# Reworking a Minibinder Against a Glycine Cleavage H Protein

The target is a probable glycine cleavage system H protein from Candidatus Bathyarchaeota archaeon; such proteins carry a lipoyl group between enzymes that break down glycine.

Target sequence: MMKNRNIPSDLLYTSNHEWVRIVGDEATIGITSYAQDYMRGILSMELPEPGRRVRRNEAIATVETAKTVLEVFSPLSGLVLQVNLNLVNRPLLIGQDPYGEGWIAKLKIENVSEVAELFDADRYRRYVEEMPEPMNISERNY

Starting binder, 72 residues: INIDMYSEDDILDVVEDALEDAYDPNAEIPPLRLRLLEEFLGLAAKHGPTERARRASEEALKAVLEYAAAHQ

The binder sits against target strand residues Leu43, Glu64 and Thr65, the loop residues Arg40 to Ile42 and Ala66 to Thr68, and a further patch at Arg90 and Leu92. Its first loop, helix 1 and helix 2 make the contacts. The site mixes greasy surface with charge: Arg40, Lys67 and Arg90 are positive, Glu64 negative.

No laboratory measurement of affinity stands behind anything said here about binding; structures and outcomes alike are computed.

Each round changes the running best, meaning the best design so far.

## Met5Leu + Tyr6Phe

What happens when two loop residues of the binder become purely greasy? Met5 lies against target Arg90. Tyr6 covers Leu92, and its side chain hydrogen-bonds to the backbone of Ile42.

The modelled interface deteriorates sharply, and the running best stays. The model finds no trustworthy placement for either new side chain. Phe lacks Tyr's hydroxyl and cannot replace its hydrogen bond, which may contribute.

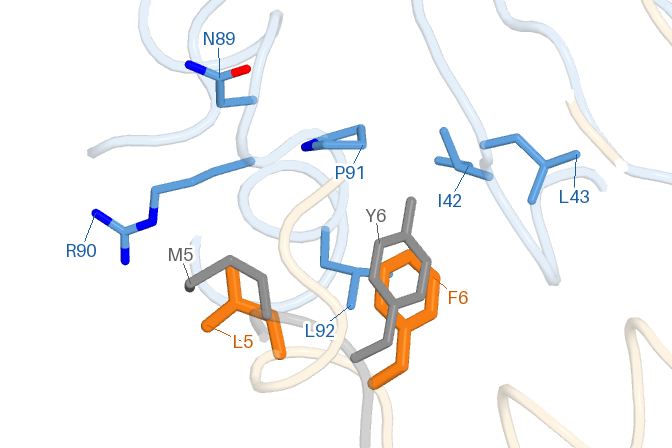
Met5Leu + Tyr6Phe beside target residues Ile42, Arg90 and Leu92, with the old side chains gray, the new ones orange and the target's residues blue. Here and below, any dashes link polar atoms that lie close in one sampled model; the text follows the consensus of the predictions, so the two can differ.

## Asp13Gln + Leu37Met

Can helix 1 give up a charge while helix 2 swaps one greasy residue for another? Asp13 pairs with target Arg40 through a salt bridge, and its backbone hydrogen-bonds there too. Leu37 rests on Leu43 and Ala66.

This time the modelled interface deteriorates plainly, so neither change is kept. Gln13 still touches Arg40 but, being neutral, forms no salt bridge; binder Glu16 loses its own. Met37 keeps Ala66 and loses Leu43. Either change could be to blame.

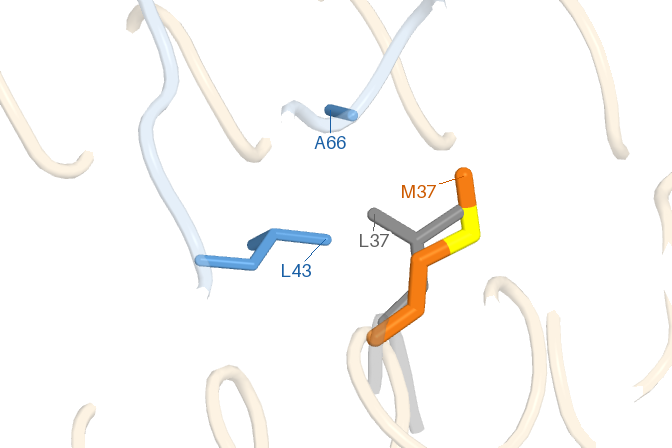
Leu37Met beside target residues Leu43 and Ala66.

## Arg33Asp + Leu36Glu

Would two acids suit the middle of helix 2? Arg33 has a salt bridge with target Glu64, side-chain hydrogen bonds to the backbone of Thr65 and Lys67, and contact with Ala66, Lys67 and Thr68. Leu36 touches Leu43 and Glu64.

A sharp deterioration of the modelled interface follows, and the running best is unchanged. Neither acid has a reliable position. Both bring negative charge to a place where Glu64 is already negative, so repulsion is a likely factor.

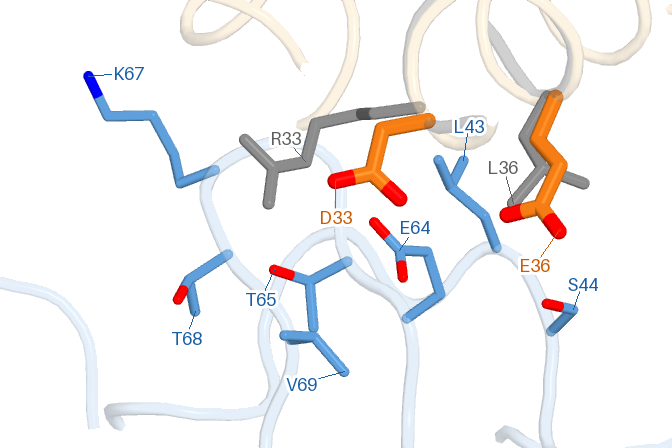
Arg33Asp + Leu36Glu, laid onto the earlier design's pose, near target residues Leu43, Glu64, Thr65 and Lys67.

## Glu16Phe + Leu37Tyr

Could two aromatic rings do the work of an acid and a leucine? Glu16 forms a salt bridge with target Arg40; Leu37 covers Leu43 and Ala66.

They do not: the modelled interface deteriorates sharply, and both changes are dropped. No dependable contacts can be read for either ring. Phe16 has no charge to offer Arg40, though the larger Tyr37 may matter as much.

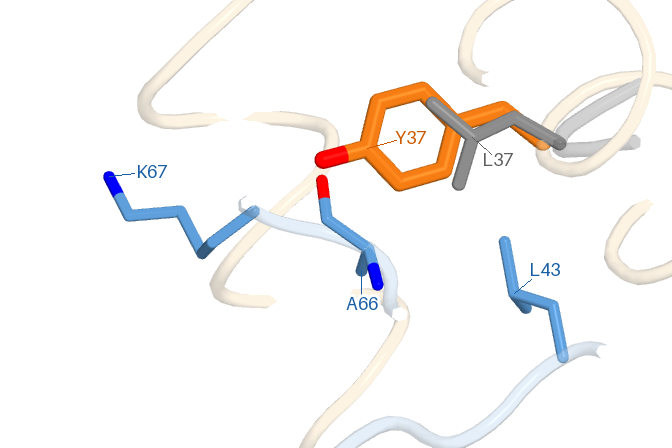
Leu37Tyr, laid onto the earlier design's pose, near target residues Leu43, Ala66 and Lys67.

## Arg33Trp + Leu37Ile

Can a broad aromatic replace the arginine if its neighbor stays greasy? Arg33 still holds Glu64 and the Thr65 to Thr68 stretch, and Leu37 still rests on Leu43 and Ala66.

The running best survives, because here the modelled interface deteriorates sharply. The new pair has no credible placement. Trp has no positive charge for Glu64, a plausible part of the loss, but the share due to Ile37 is unknown.

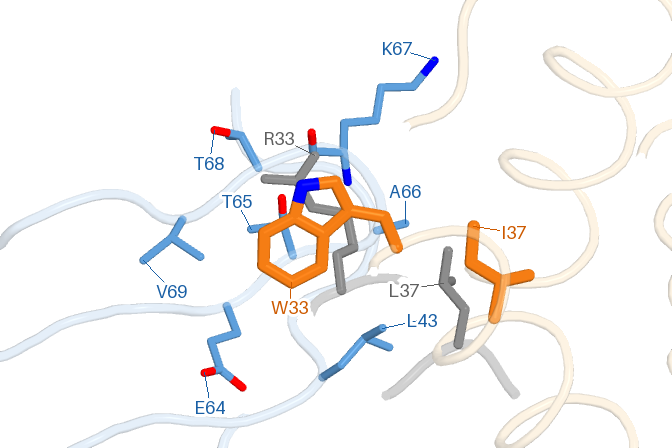
Arg33Trp + Leu37Ile beside target residues Leu43, Glu64, Ala66 and Lys67.

## Asp4Ser + Met5Gly + Asp10Tyr

What if the loop becomes smaller and the start of helix 1 gains a ring? Asp4 has no steady target contact, Met5 lies on Arg90, and Asp10 only grazes Leu92.

The modelled interface gets sharply worse, and none of the three changes carries forward. The new contacts cannot be read with confidence. Gly5 has no side chain to cover Arg90, which may hurt, but the round does not separate the three.

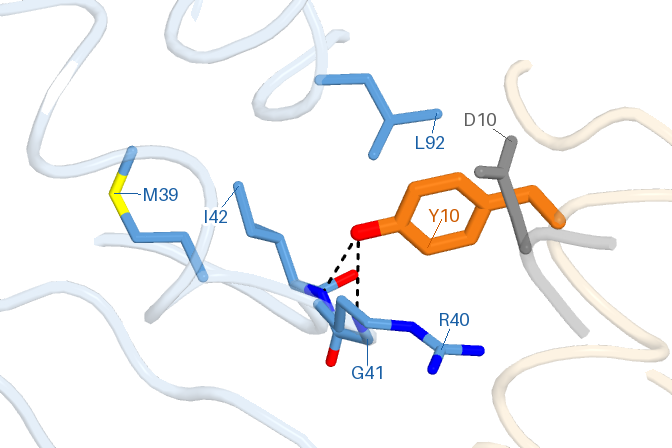
Asp10Tyr beside target residues Arg40, Gly41, Ile42 and Leu92.

## Asp21Leu + Leu37Phe

Does more greasy surface on both helices help? Asp21 has a salt bridge with target Lys67, and Leu37 touches Leu43 and Ala66.

Plain deterioration of the modelled interface is the answer, and the running best stands. Phe37 keeps both of its contacts, while Leu21 merely brushes Ala66. Binder Asp17 picks up a salt bridge with Lys67, and Arg33 a hydrogen bond to the backbone of Ala66, though Arg33 no longer covers Lys67. Leu21's lack of charge beside Lys67 is a likely cost.

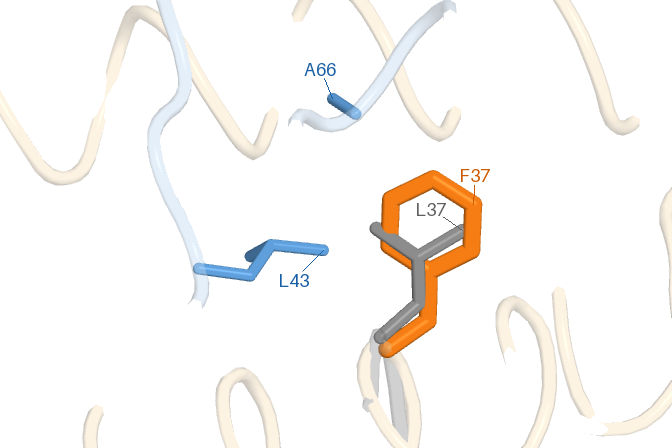
Leu37Phe beside target residues Leu43 and Ala66.

## Tyr6Phe + Arg33His + Phe40Met

How does the site take three substitutions of roughly similar character? Tyr6 bonds to the backbone of Ile42 and covers Leu92, Arg33 holds Glu64 and its neighbors, and Phe40 lies on Leu43.

Badly: the modelled interface deteriorates sharply, with nothing kept. No new contact is reliable enough to interpret. Phe6 again lacks the hydroxyl, and His33 is shorter than Arg, but the blame cannot be divided.

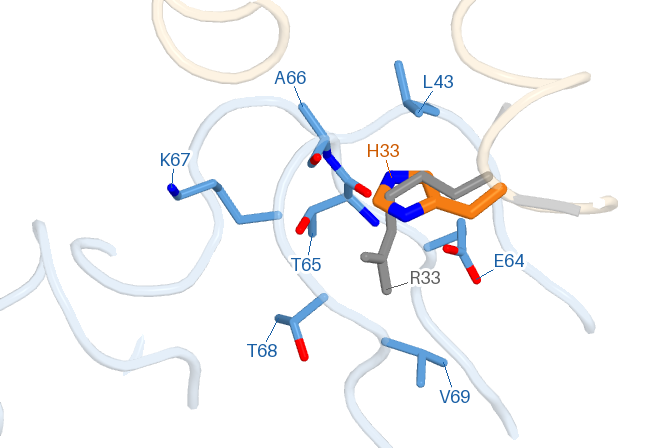
Arg33His, laid onto the earlier design's pose, near target residues Glu64, Thr65, Lys67 and Thr68.

## Asp10Glu + Arg33Tyr + Phe40Leu

Is a tyrosine at 33 any easier to accept? Asp10 grazes Leu92, Arg33 keeps its salt bridge and backbone hydrogen bonds, and Phe40 touches Leu43.

Again the modelled interface deteriorates sharply, leaving the running best in place. The binding pose is too uncertain to show new contacts. Tyr33 cannot supply Arg's positive charge to Glu64, a probable contributor.

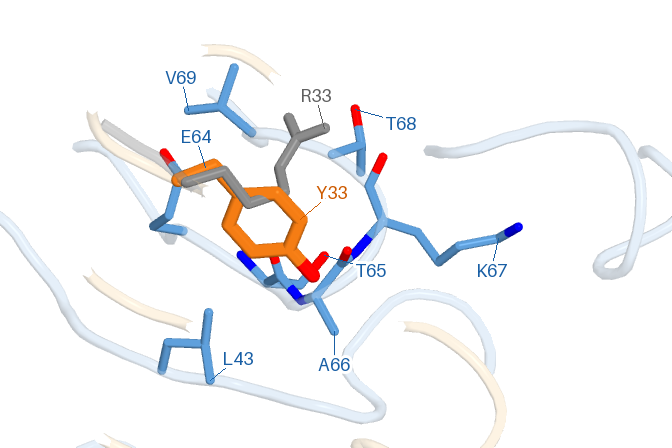
Arg33Tyr, laid onto the earlier design's pose, near target residues Glu64, Thr65, Lys67 and Thr68.

## Leu32Lys + Phe40Val

What does helix 2 gain or lose with a charge at 32 and a smaller residue at 40? Leu32 barely meets target Glu64, while Phe40 lies on Leu43.

The modelled interface improves plainly, and both changes join the running best. Lys32 forms a salt bridge with Glu46, and Val40 keeps Leu43. Elsewhere, binder Ile1 reaches Pro91 and Leu36 reaches Ser44. Opposite charges at 32 and Glu46 offer a likely reason, though Val40 may share the credit.

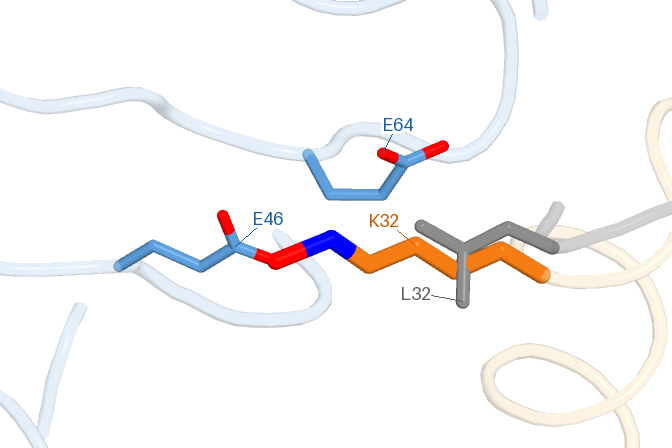
Leu32Lys beside target residues Glu46 and Glu64.

## Tyr6Phe + Asp13Glu + Leu37Asn

Can the new running best absorb a lost hydroxyl, a longer acid and a polar residue? Tyr6 bonds to the backbone of Ile42 and covers Leu92, Asp13 pairs with Arg40, and Leu37 rests on Leu43 and Ala66.

It cannot, as the modelled interface deteriorates sharply and all three changes are discarded. Their contacts are unreadable. Polar Asn37 probably fits poorly against greasy Leu43 and Ala66, but it is not tested alone.

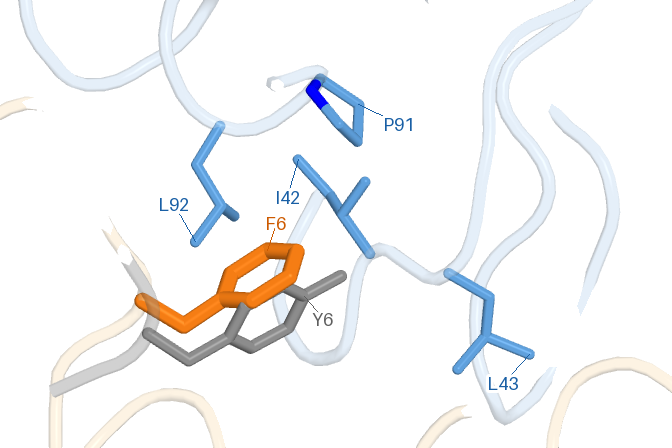
Tyr6Phe, laid onto the earlier design's pose, near target residues Ile42 and Leu92.

## Met5Glu + Asp10Trp + Asp17Trp

Do one acid and two large rings strengthen the loop and helix 1? Met5 touches Arg90, Leu92 and Leu93; Asp10 touches Leu92; Asp17 covers Ala66 and Lys67 and has a salt bridge with Arg40.

The modelled interface deteriorates sharply, so the running best remains. Yet Glu5 gains a salt bridge with Arg90, and Trp10 spreads over Gly41, Ile42 and Leu92. Trp17 keeps Ala66 and Lys67 but, uncharged, loses the Arg40 salt bridge. Glu16's salt bridge with Arg40 goes too, a likely part of the cost.

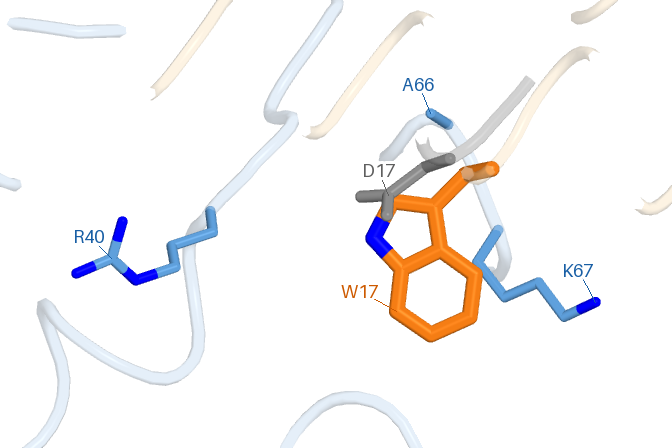
Asp17Trp beside target residues Arg40, Ala66 and Lys67.

## Asp13Glu + Glu20Arg + Leu36Val

What follows from lengthening one acid, reversing another and trimming a leucine? Asp13 pairs with Arg40, Glu20 with Lys67, and Leu36 touches Leu43, Ser44 and Glu64.

Another sharp deterioration of the modelled interface, and no change carries forward. The pose is not trustworthy enough for new contacts. Arg20 would set positive charge near positive Lys67, the likeliest problem of the three.

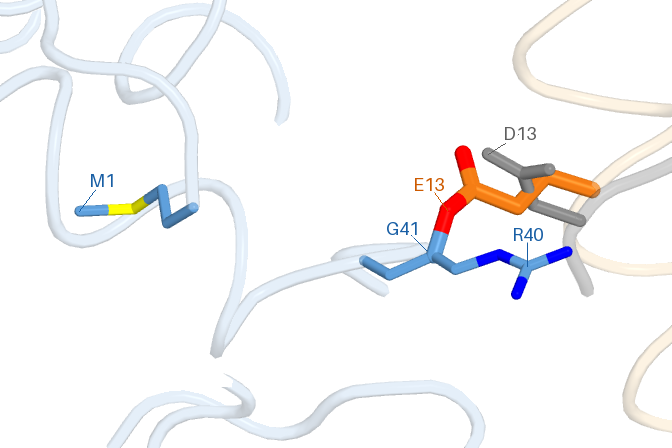
Asp13Glu beside target residues Met1, Arg40 and Gly41.

## Glu16Ala + Glu20Lys + Lys32Glu

How much does the charge pattern matter? Glu16 pairs with Arg40, Glu20 with Lys67, and Lys32 with Glu46.

The modelled interface deteriorates sharply, and the running best keeps all three original residues. The new side chains have no settled positions. Two charges are reversed and one removed, so lost attraction is a reasonable inference for the set.

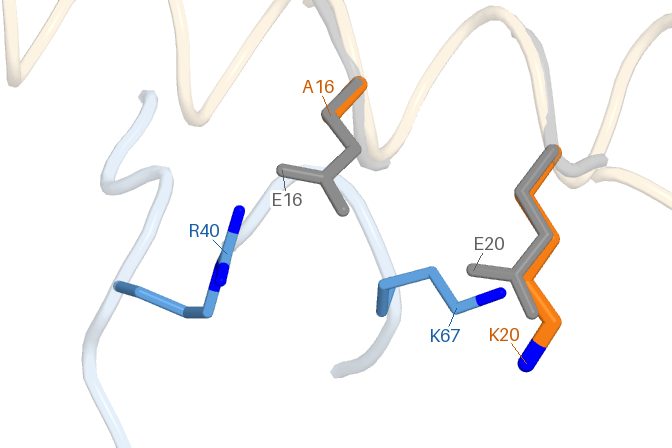
Glu16Ala + Glu20Lys, laid onto the earlier design's pose, near target residues Arg40 and Lys67.

## Met5Glu + Val14Ile + Lys62Arg

What does Glu5 do in different company? Met5 touches Arg90, Leu92 and Leu93, Val14 rests on Gly41 and Leu43, and Lys62, on helix 3, has no steady target contact.

Now the modelled interface improves plainly, and all three changes carry forward. Glu5 forms a salt bridge with Arg90, Ile14 keeps Val's contacts, and Arg62 still touches nothing steadily. Lys32 adds Glu64 to its partners as Arg33 gives up that salt bridge, and Leu36 leaves Ser44. Glu5's charge opposite Arg90 may help, but the round does not isolate it.

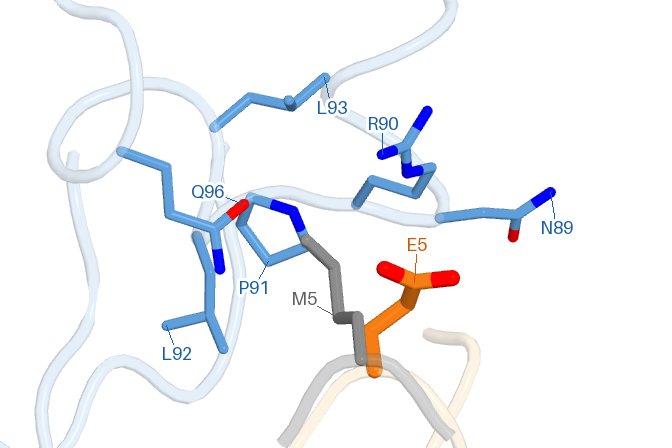
Met5Glu beside target residues Asn89, Arg90, Leu92 and Leu93.

## Asp17Ala + Lys32Phe + Leu36Asp

Can these positions do without their present charges and grease? Asp17 pairs with Arg40, Lys32 with Glu46 and Glu64, and Leu36 covers Leu43 and Glu64.

Evidently not together: the modelled interface deteriorates sharply, and the running best holds. Ala17 keeps Ala66 and Lys67 only. Phe32 touches Glu64 and Val69 without a salt bridge, and Asp36 places like charge close to Glu64, a likely source of repulsion.

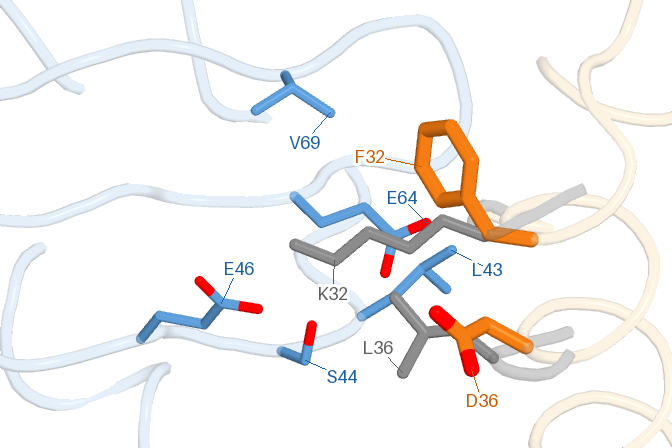
Lys32Phe + Leu36Asp beside target residues Leu43, Glu46, Glu64 and Val69.

## Asp17Glu + Lys32Phe

Is a longer acid at 17 better company for Phe32? Asp17 has its salt bridge with Arg40, and Lys32 its pair with Glu46 and Glu64.

The modelled interface deteriorates sharply once more, and both changes are set aside. Glu17 keeps Ala66 and Lys67 but loses the Arg40 salt bridge despite its charge. Phe32 gains Val69 and loses both salt bridges, as an uncharged residue must; that is probably part of the cost.

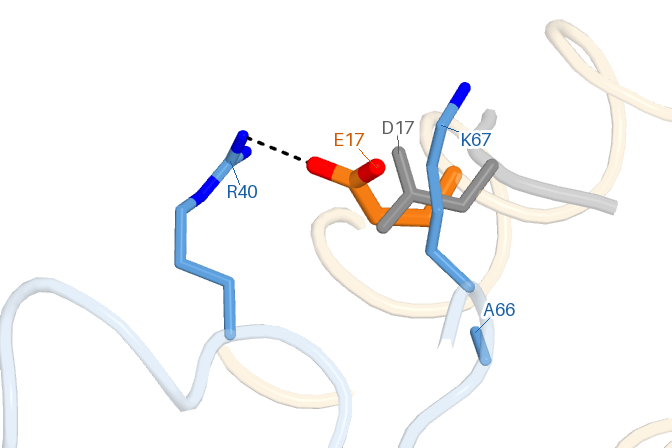
Asp17Glu beside target residues Arg40, Ala66 and Lys67.

## Asp13Asn + Lys32Arg + Leu37Tyr

Does it suffice to keep a positive charge at 32 while 13 turns neutral and 37 aromatic? Asp13 pairs with Arg40, Lys32 with Glu46 and Glu64, and Leu37 covers Leu43 and Ala66.

It does not, since the modelled interface deteriorates sharply and the running best is retained. No new contact is dependable. Neutral Asn13 cannot form Asp's salt bridge, but the contacts do not show which change matters most.

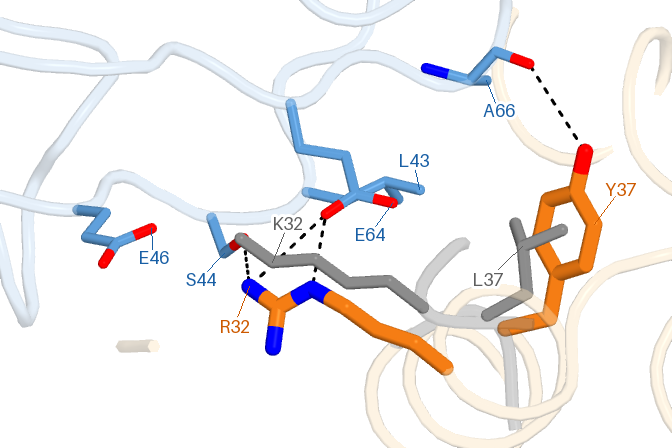
Lys32Arg + Leu37Tyr beside target residues Leu43, Glu46, Glu64 and Ala66.

## The overall best

The best design is the one reached with Met5Glu + Val14Ile + Lys62Arg, built on Leu32Lys + Phe40Val. Its modelled interface is far better than the starting binder's, and its pose is predicted with confidence.

Final binder: INIDEYSEDDILDIVEDALEDAYDPNAEIPPKRLRLLEEVLGLAAKHGPTERARRASEEALRAVLEYAAAHQ

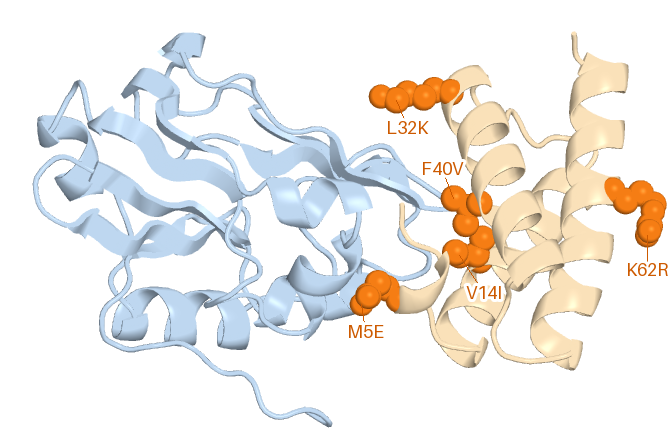
The whole final complex, with the target pale blue, the binder pale orange and the side chains that differ from the start shown as orange spheres.

## What this target wants from a binder

The predictions favor acids on helix 1 facing the target's positive residues: Asp13, Glu16 and Asp17 toward Arg40, Glu20 and Asp21 toward Lys67. Every replacement tried there sits in a losing round, including the longer acid Glu at 13 and 17, so charge alone may not be enough. Glu5 pairs with Arg90, but appears in both a losing and an improving round.

On helix 2, Lys32 suits Glu46 and Glu64; Glu, Phe and Arg there all fall in losing combinations. Arg33 looks hard to replace: Asp, Trp, His and Tyr all fail in company. Leu36 and Leu37 favor compact grease against Leu43, with Ala66 also beneath Leu37, and even close greasy substitutes lose. Val40 is accepted, as is Ile14. Tyr6 appears to need its hydroxyl, since Phe loses in every combination tried.

The things to avoid are acids near Glu64, positive charge near Lys67, and uncharged residues where a salt bridge stands. Because every round combines changes, these are leanings of the predictions, not proven effects of single residues.